# Tuning a nanobody against ribosome-binding factor A

A phenylalanine on a β-strand, with lysines close by, marked this site on ribosome-binding factor A from Eubacteriales. All structures and binding outcomes here were computed, not measured.

Target: MANHRQERINEDAKRAISEIVRELKDPRIPTMCTVTAVHITPDLKFAKVFVSILDSQEVQQKAIKALVSASGYVRRELAHKIDLRNTPQINFVLDNSIEHGTHIAKLINQVCKDSDE

Starting nanobody: DVQLVESGGGLVQPGGSLRLSCAASGRTDDLYAMGWFRQAPGKAREFVVAIDVFGDTYDAVSLEGRFTISRDNAKNTVYLQINSLRPEDTAVYYCASKRLTGYDLYYDPDDYDYWGQGTLVTVSS

In silico complex, binder last:
């Protein structure tokens, strides 16, 4: 059970960061902005925060800029919500799993068309 | 306050392989990612590949997976393995590193804070 400390830290941070992001008042952040994962380095220096934004690429880009500009605030609020010796610097990353898979599928389809003869 | 030293460049034949190294020294605690760029004569500096502190890699799709980055965290060193070398891979290869900005554009040279001197790779036909 002690082996799950890192997993618990990641999950606690995910819940805390999700709450903080929901409370942000920046209009560039749409209501369909979801924190899907948080990965923290073992030394607690860095956190990668994956966000899913169900909207256009233009809205996604504006939302990421808003999250980046708020990262200092999010870091300070995280420090208040969880008891860590060191509060990580926060990197917000778009969760592009669907978009990445579509790109790979297009490449595969191109090759298959060329070889259908 | 951060120095990057590349090594391993040289002359290789088409189809060959080469391994470049980049050692980081100085105040490396804040480094978030390291990567490789290249610049052929008369061309803009081009993104090749990067790796972050989580071990996630980012590579240029146009290079078709022939370029692989790896990291030795204990030595603050990244490696670039270049396979199936082609004459168009001839360039000066630069190691670069960056702090976390929260809006990380791994492919953009302006996003990187520190640069090495470069090492020449020549692929002769």
């Amino acid at each position: 059970m002690a082996n799950h400390r890192q997993e618990r830290i990641n999950e606690d941070a995910k819940r805390a960061i999700s709450e903080i992001v929901r409370e942000l008042k920046d209009p560039r952040i749409p209501t369909m902005c979801t924190v899907t994962a948080v990965h923290i380095t073992p030394d607690l220096k860095f956190a990668k925060v994956f966000v899913s934004i169900l909207d256009s690429q233009e809205v996604q880009q504006k939302a990421i800029k808003a999250l980046v500009s708020a990262s200092g605030y999010v870091r300070r609020e995280l420090a208040h919500k969880i008891d860590l010796r060191n509060t990580p610097q926060i990197n917000f990353v778009l969760d592009n799993s669907i978009e990445h898979g579509t790109h790979i599928a297009k490449l595969i389809n191109q090759v298959c068309k060329d070889s259908d003869e | 306050d951060v120095q990057l030293v590349e090594s391993g460049g040289g002359l290789v034949q088409p189809g060959g392989s080469l391994r470049l190294s980049c050692a980081a020294s100085g105040r490396t605690d804040d480094l978030y990612a390291m990567g490789w760029f290249r610049q052929a004569p008369g061309k803009a500096r081009e993104f090749v590949v990067a790796i972050d502190v989580f071990g996630d890699t980012y590579d240029a799709v146009s290079l078709e997976g022939r370029f692989t980055i790896s990291r030795d965290n204990a030595k603050n060193t990244v490696y670039l393995q270049i396979n199936s070398l082609r004459p168009e891979d001839t360039a000066v290869y630069y190691c670069a590193s960056k702090r976390l900005t929260g809006y990380d554009l791994y492919y953009d040279p302006d996003d990187y804070d520190y640069w090495g001197q470069g090492t020449l790779v020549t692929v002769s036909s």

Numbering is sequential along each chain, not by antibody convention. Initially, the binder's Tyr32, Val53, Phe54 and Leu100 surrounded that phenylalanine, target Phe46, while binder Asp52 and Asp56 formed salt bridges with target Lys48. Each variant was made from the best design so far, called the parent.

## 1. G55D+Y58E

In CDR2, Gly55 had no steady contact, while Tyr58 hydrogen-bonded to target Lys48. Predicted affinity increased, and this became the parent. The pose shifted: Glu58 hydrogen-bonded to target Gln110, and framework Val61 reached target His103, Lys106 and Gln110. Asp55 found no partner. Engaging this helix probably helped, though neither mutation was tested alone.

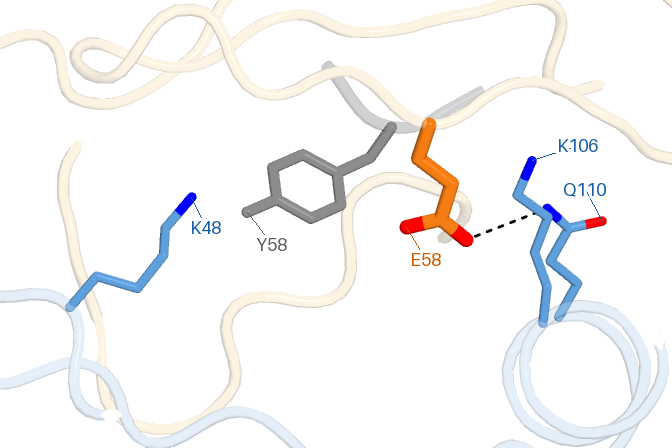
Y58E, old side chain gray and new orange, with target Lys48, Lys106 and Gln110 in blue. Each close-up shows one of several predicted models, with close polar atoms joined by dashes; the description keeps to bonds found in a majority of the models.

## 2. D52L+L100G

Asp52 paired with target Lys48, and CDR3's Leu100 lay against target Phe46, Gln89 and Asn91. The variant ranked far lower and had no reliable pose. Losing a charge pair, nonpolar packing or both could explain that.

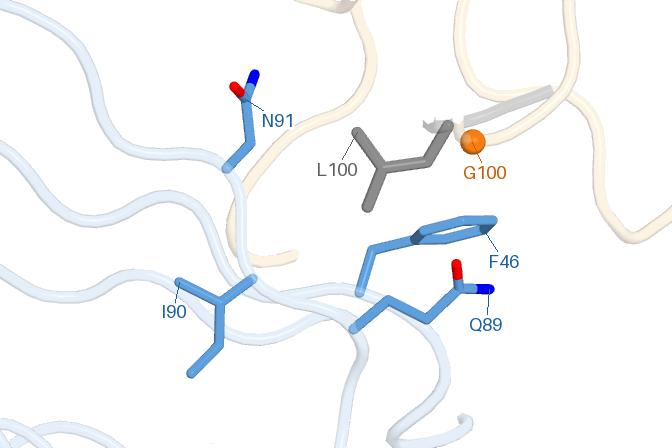
L100G laid onto the earlier pose, beside target Phe46, Gln89 and Asn91.

## 3. Y107A+D111F

In CDR3, Tyr107 rested on target Asn109 and Gln110, hydrogen-bonding to the former's backbone; Asp111 had no steady partner. The pair was predicted to diminish binding. Neither replacement engaged the target, and the shifted pose lost helix contacts from binder Glu58 and Val61. The tyrosine may have braced that side.

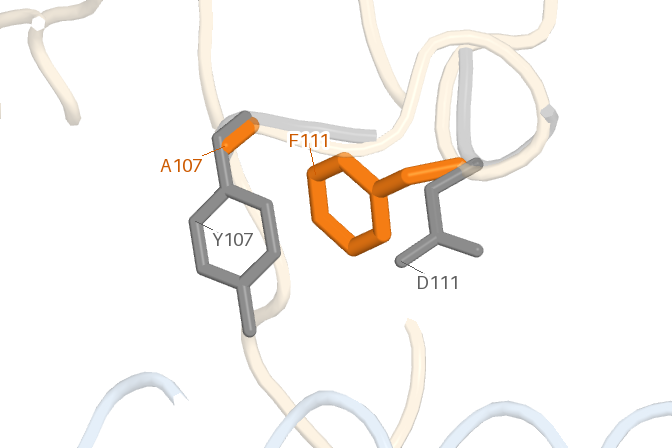
Y107A+D111F, with the old binder laid onto the new pose and no target residue near enough to draw.

## 4. Y32R+D59S

CDR1's Tyr32 touched target Phe46 and hydrogen-bonded to Asn91. Binder Asp59 made a salt bridge to target Lys106 and a backbone hydrogen bond to Gln110. Predicted affinity decreased sharply, leaving the pose uncertain. Either the lost ring or the lost charge could have been responsible.

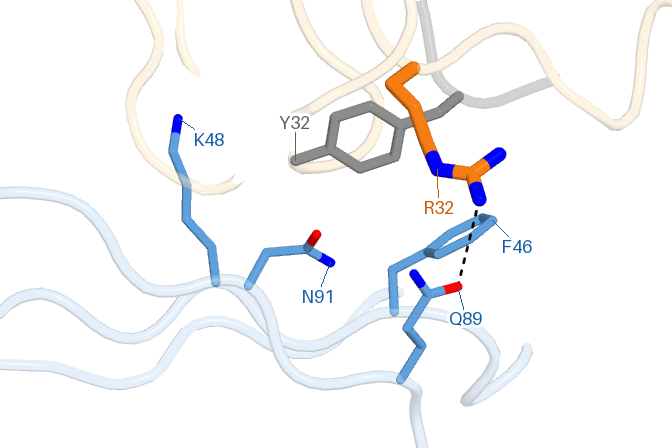
Y32R near target Phe46, Lys48, Gln89 and Asn91.

## 5. D104M

CDR3's Asp104 sat against target Asn91. Methionine was predicted to boost binding and was carried forward. It only grazed Asn91, and binder Val61 lost contact with target His103, so the contacts did not explain the gain.

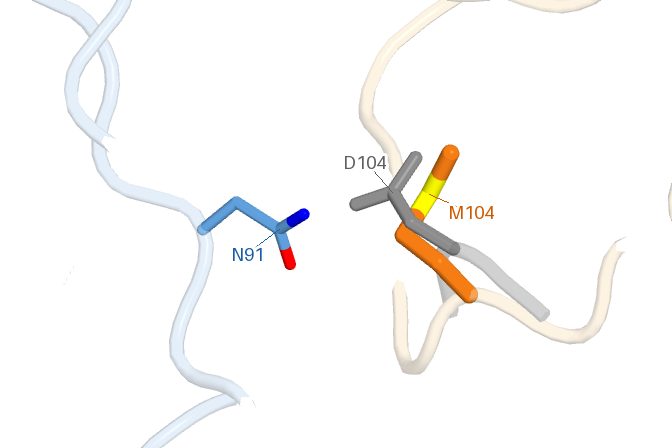
D104M beside target Asn91.

## 6. Y32F

Tyr32 offered target Phe46 and Asn91 its ring, plus a hydrogen bond to the latter. Phenylalanine ranked far lower. It preserved the packing but lost the bond, suggesting that the hydroxyl mattered greatly.

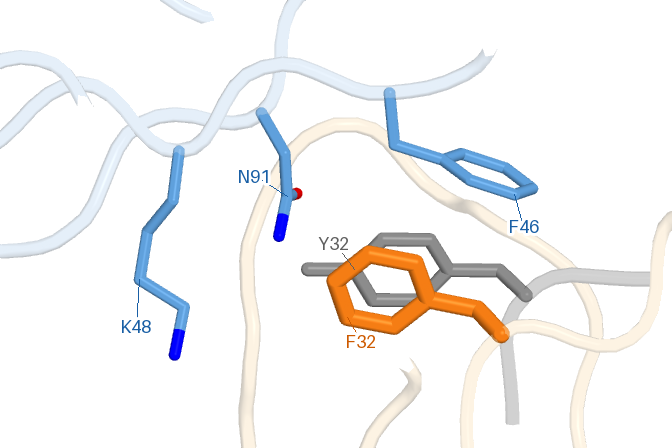
Y32F with target Phe46, Lys48 and Asn91.

## 7. Y32R+V53S

Tyr32 bridged target Phe46 and Asn91, while CDR2's Val53 covered target Thr41 and Phe46. Predicted affinity decreased steeply, and no dependable pose emerged. The more polar replacements probably suited Phe46's ring poorly.

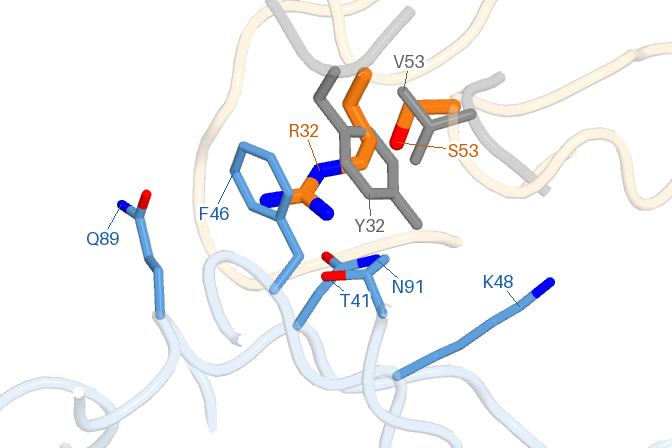
Y32R+V53S around target Thr41, Phe46 and Asn91.

## 8. V53T+F54M

Val53 touched target Thr41 and Phe46; its neighbor Phe54 spanned target His39 to Thr41 and Phe46 to Lys48. These mutations were predicted to diminish binding greatly. The pose was unresolved. Threonine added polarity and methionine replaced a flat ring with a flexible chain, and either might have spoiled the fit.

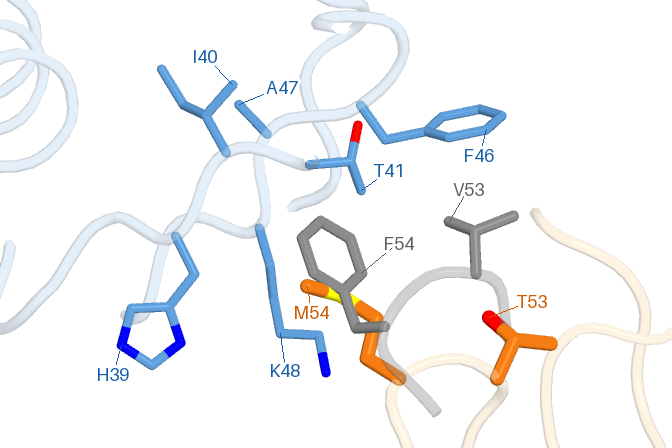
V53T+F54M against target His39, Thr41, Phe46 and Lys48.

## 9. D30Q+G102A

Asp30 in CDR1 brushed target Phe46, and Gly102 in CDR3 skimmed target Val68. This variant ranked lower. Both contacts stayed marginal, with Gln30 also grazing target Lys45. Binder Leu105 and Tyr107 gained interactions with target Lys113 and Gln110, respectively, leaving the decline unexplained.

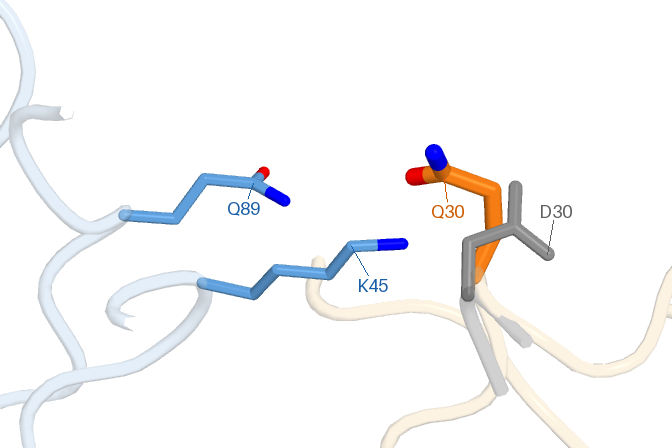
D30Q near target Lys45 and Gln89, with the old binder laid onto the new pose.

## 10. D29S+L100R

In CDR1, Asp29's backbone hydrogen-bonded to target Lys45; binder Leu100 contacted target Phe46, Gln89 and Asn91. A large decrease in predicted affinity followed. Ser29 kept the bond, but Arg100 had no steady contact in the shifted pose. Losing leucine's packing likely outweighed new contacts from binder Asp30 to target Lys45 and binder Met104 to target Val93.

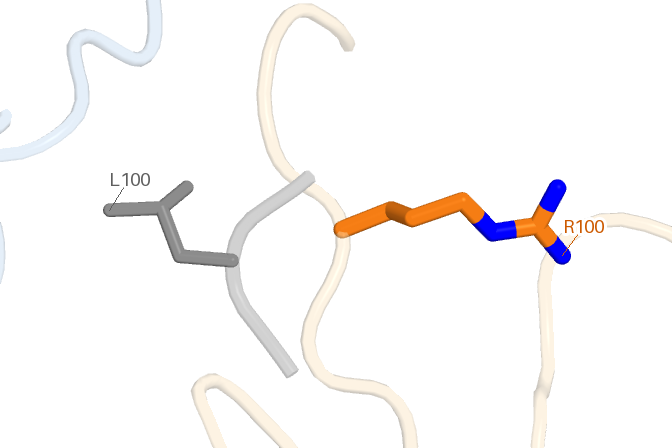
L100R, with the old binder laid onto the new pose and no target residue within drawing range.

## 11. E58Y+L100P

Glu58 lacked a steady contact in this parent, while Leu100 leaned on target Phe46, Gln89 and Asn91. The combination ranked far lower. The pose moved and Tyr58 regained its bond to target Lys48, but target Asn91 lost both position 100's packing and binder Tyr32's hydrogen bond, plausibly the costlier change.

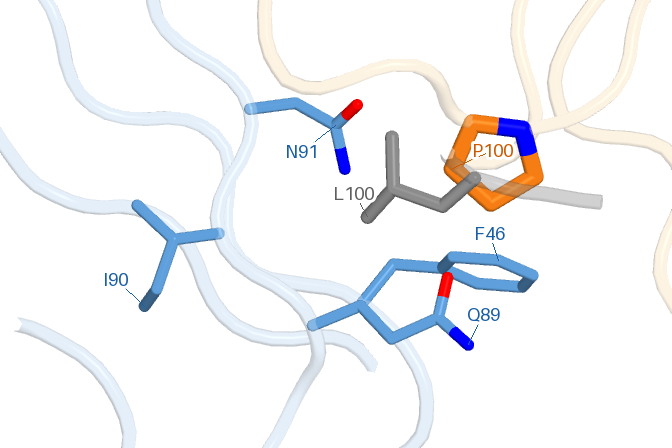
L100P beside target Phe46, Gln89 and Asn91.

## 12. V53Q

Val53 nestled against target Thr41 and Phe46. Glutamine was predicted to diminish binding severely, and the binder could not be placed with confidence. This spot apparently needed something compact and nonpolar.

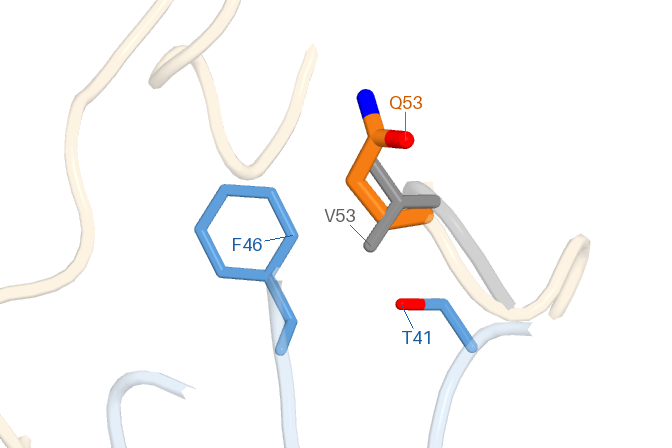
V53Q laid onto the earlier pose, with target Thr41 and Phe46.

## 13. D29G+L105R

Asp29 held target Lys45 through its own backbone, and CDR3's Leu105 had no lasting contact. Predicted affinity increased, making this the new parent. Gly29 kept the bond, which required no side chain, while Arg105 stayed unengaged. Binder Glu58 gained packing against target Lys106, a possible contribution that could not be assigned to either mutation.

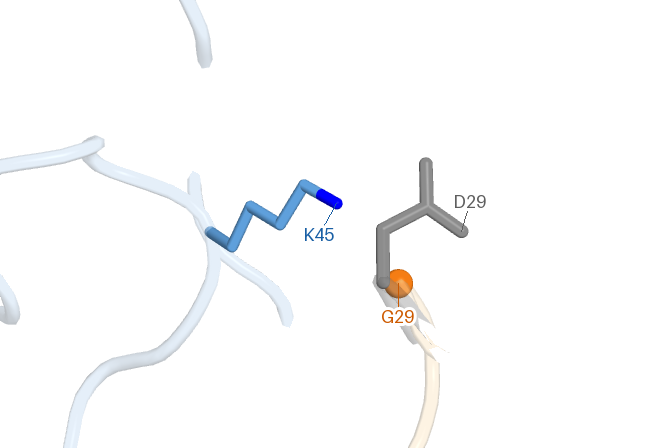
D29G beside target Lys45, with the old binder laid onto the new pose.

## 14. M104D

Met104 made only glancing contact with target Asn91. Restoring aspartate ranked lower, in agreement with variant 5. Its contact was equally faint; perhaps a charge here was costly to shield from water.

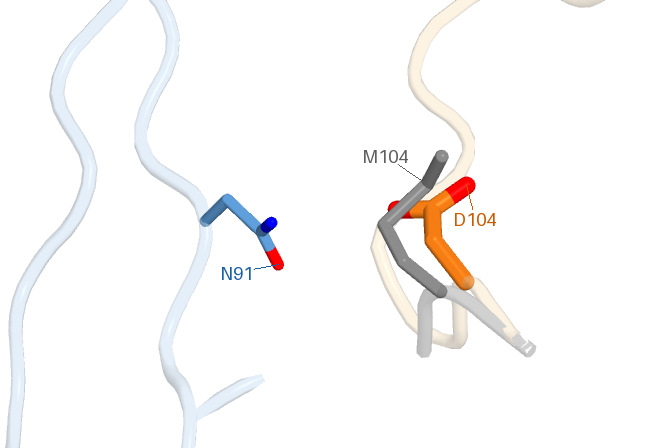
M104D next to target Asn91.

## 15. L100P

Leu100 again started against target Phe46, Gln89 and Asn91. With proline alone, predicted affinity decreased dramatically. Binder Gly102 and Met104 gained backbone bonds to target Phe92, but Pro100 missed target Asn91 and binder Tyr32 lost its bond there. Contacts with target Lys106 also went. The echo of variant 11 suggested that leucine supported the arrangement around Asn91.

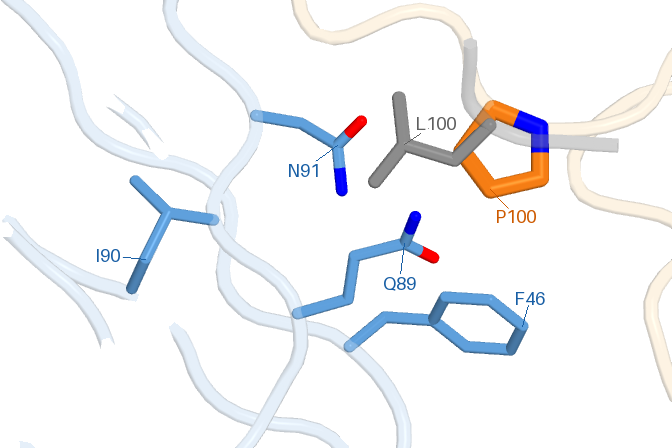
L100P with target Phe46, Gln89, Ile90 and Asn91.

## 16. D108E

CDR3's Asp108 scarcely reached target Lys113. Predicted affinity was essentially unchanged, so the parent stayed. The longer glutamate formed a salt bridge with Lys113, but binder Asp59 lost its bridge to target Lys106, possibly an even trade.

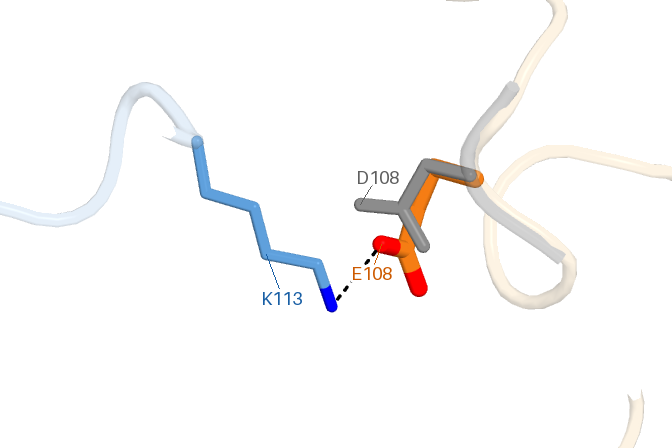
D108E beside target Lys113.

## 17. F54L+D56W

Phe54 lay across the target strands carrying His39 and Phe46, and binder Asp56 paired with target Lys48. The variant ranked lower. Leu54 retained only target His39, Thr41 and Lys48, while Trp56 packed against target Lys48 and Phe50. That new surface apparently failed to offset the missing ring and the salt bridges lost at binder positions 56 and 59.

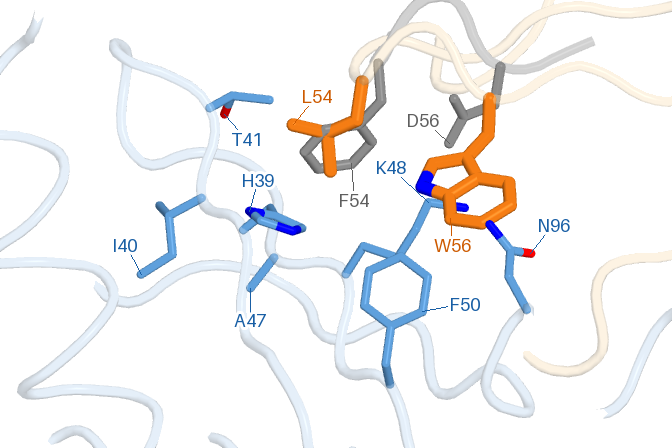
F54L+D56W among target His39, Thr41, Lys48 and Phe50.

## 18. F54Q

Phe54 covered target His39 to Thr41 and Phe46 to Lys48. Glutamine was predicted to diminish binding markedly. It hydrogen-bonded to His39's backbone but packed only against Thr41 and Lys48, and the shifted pose lost contacts with target Lys106 and Gln110. A polar bond seemed a poor substitute for broad aromatic packing.

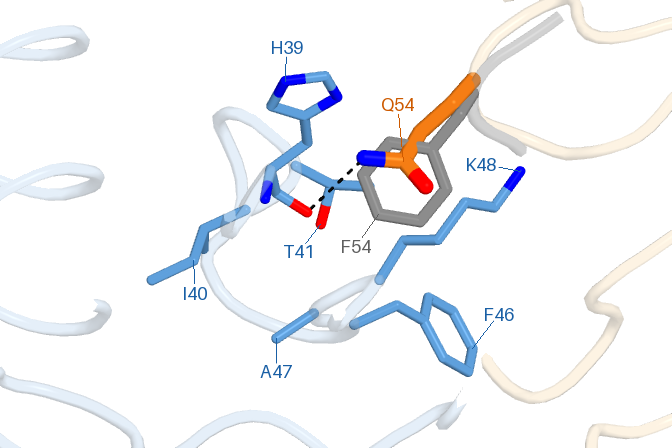
F54Q with target His39, Thr41, Phe46 and Lys48.

## The final design and what the target wants

Variant 13 was best overall, carrying D29G+G55D+Y58E+D104M+L105R and ranking far higher than the start.

Final sequence: DVQLVESGGGLVQPGGSLRLSCAASGRTGDLYAMGWFRQAPGKAREFVVAIDVFDDTEDAVSLEGRFTISRDNAKNTVYLQINSLRPEDTAVYYCASKRLTGYMRYYDPDDYDYWGQGTLVTVSS

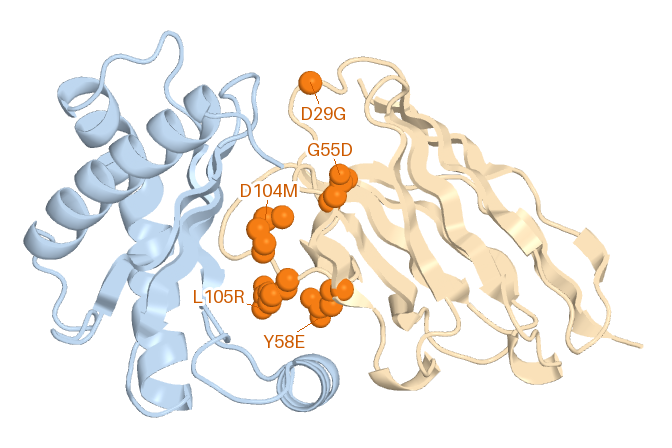
The final complex, target pale blue and binder pale orange, with side chains changed from the start as orange spheres.

The predictions favored preserving the cluster around target Phe46: the binder's Tyr32 with its hydroxyl for target Asn91, a compact nonpolar Val53, an aromatic Phe54 and an aliphatic Leu100. Around it, the best model used acidic Asp52 and Asp56 against target Lys48, and binder Glu58, Asp59, Val61 and Tyr107 along the helix bearing target Lys106 and Gln110. Methionine was preferred to aspartate at binder position 104.

The predictions argued against polar replacements at binder positions 53 and 54, proline at 100, and sacrificing Tyr32's hydrogen bond. Every predicted gain came from mutations outside the central cluster, and new contacts elsewhere never made up for disrupting it.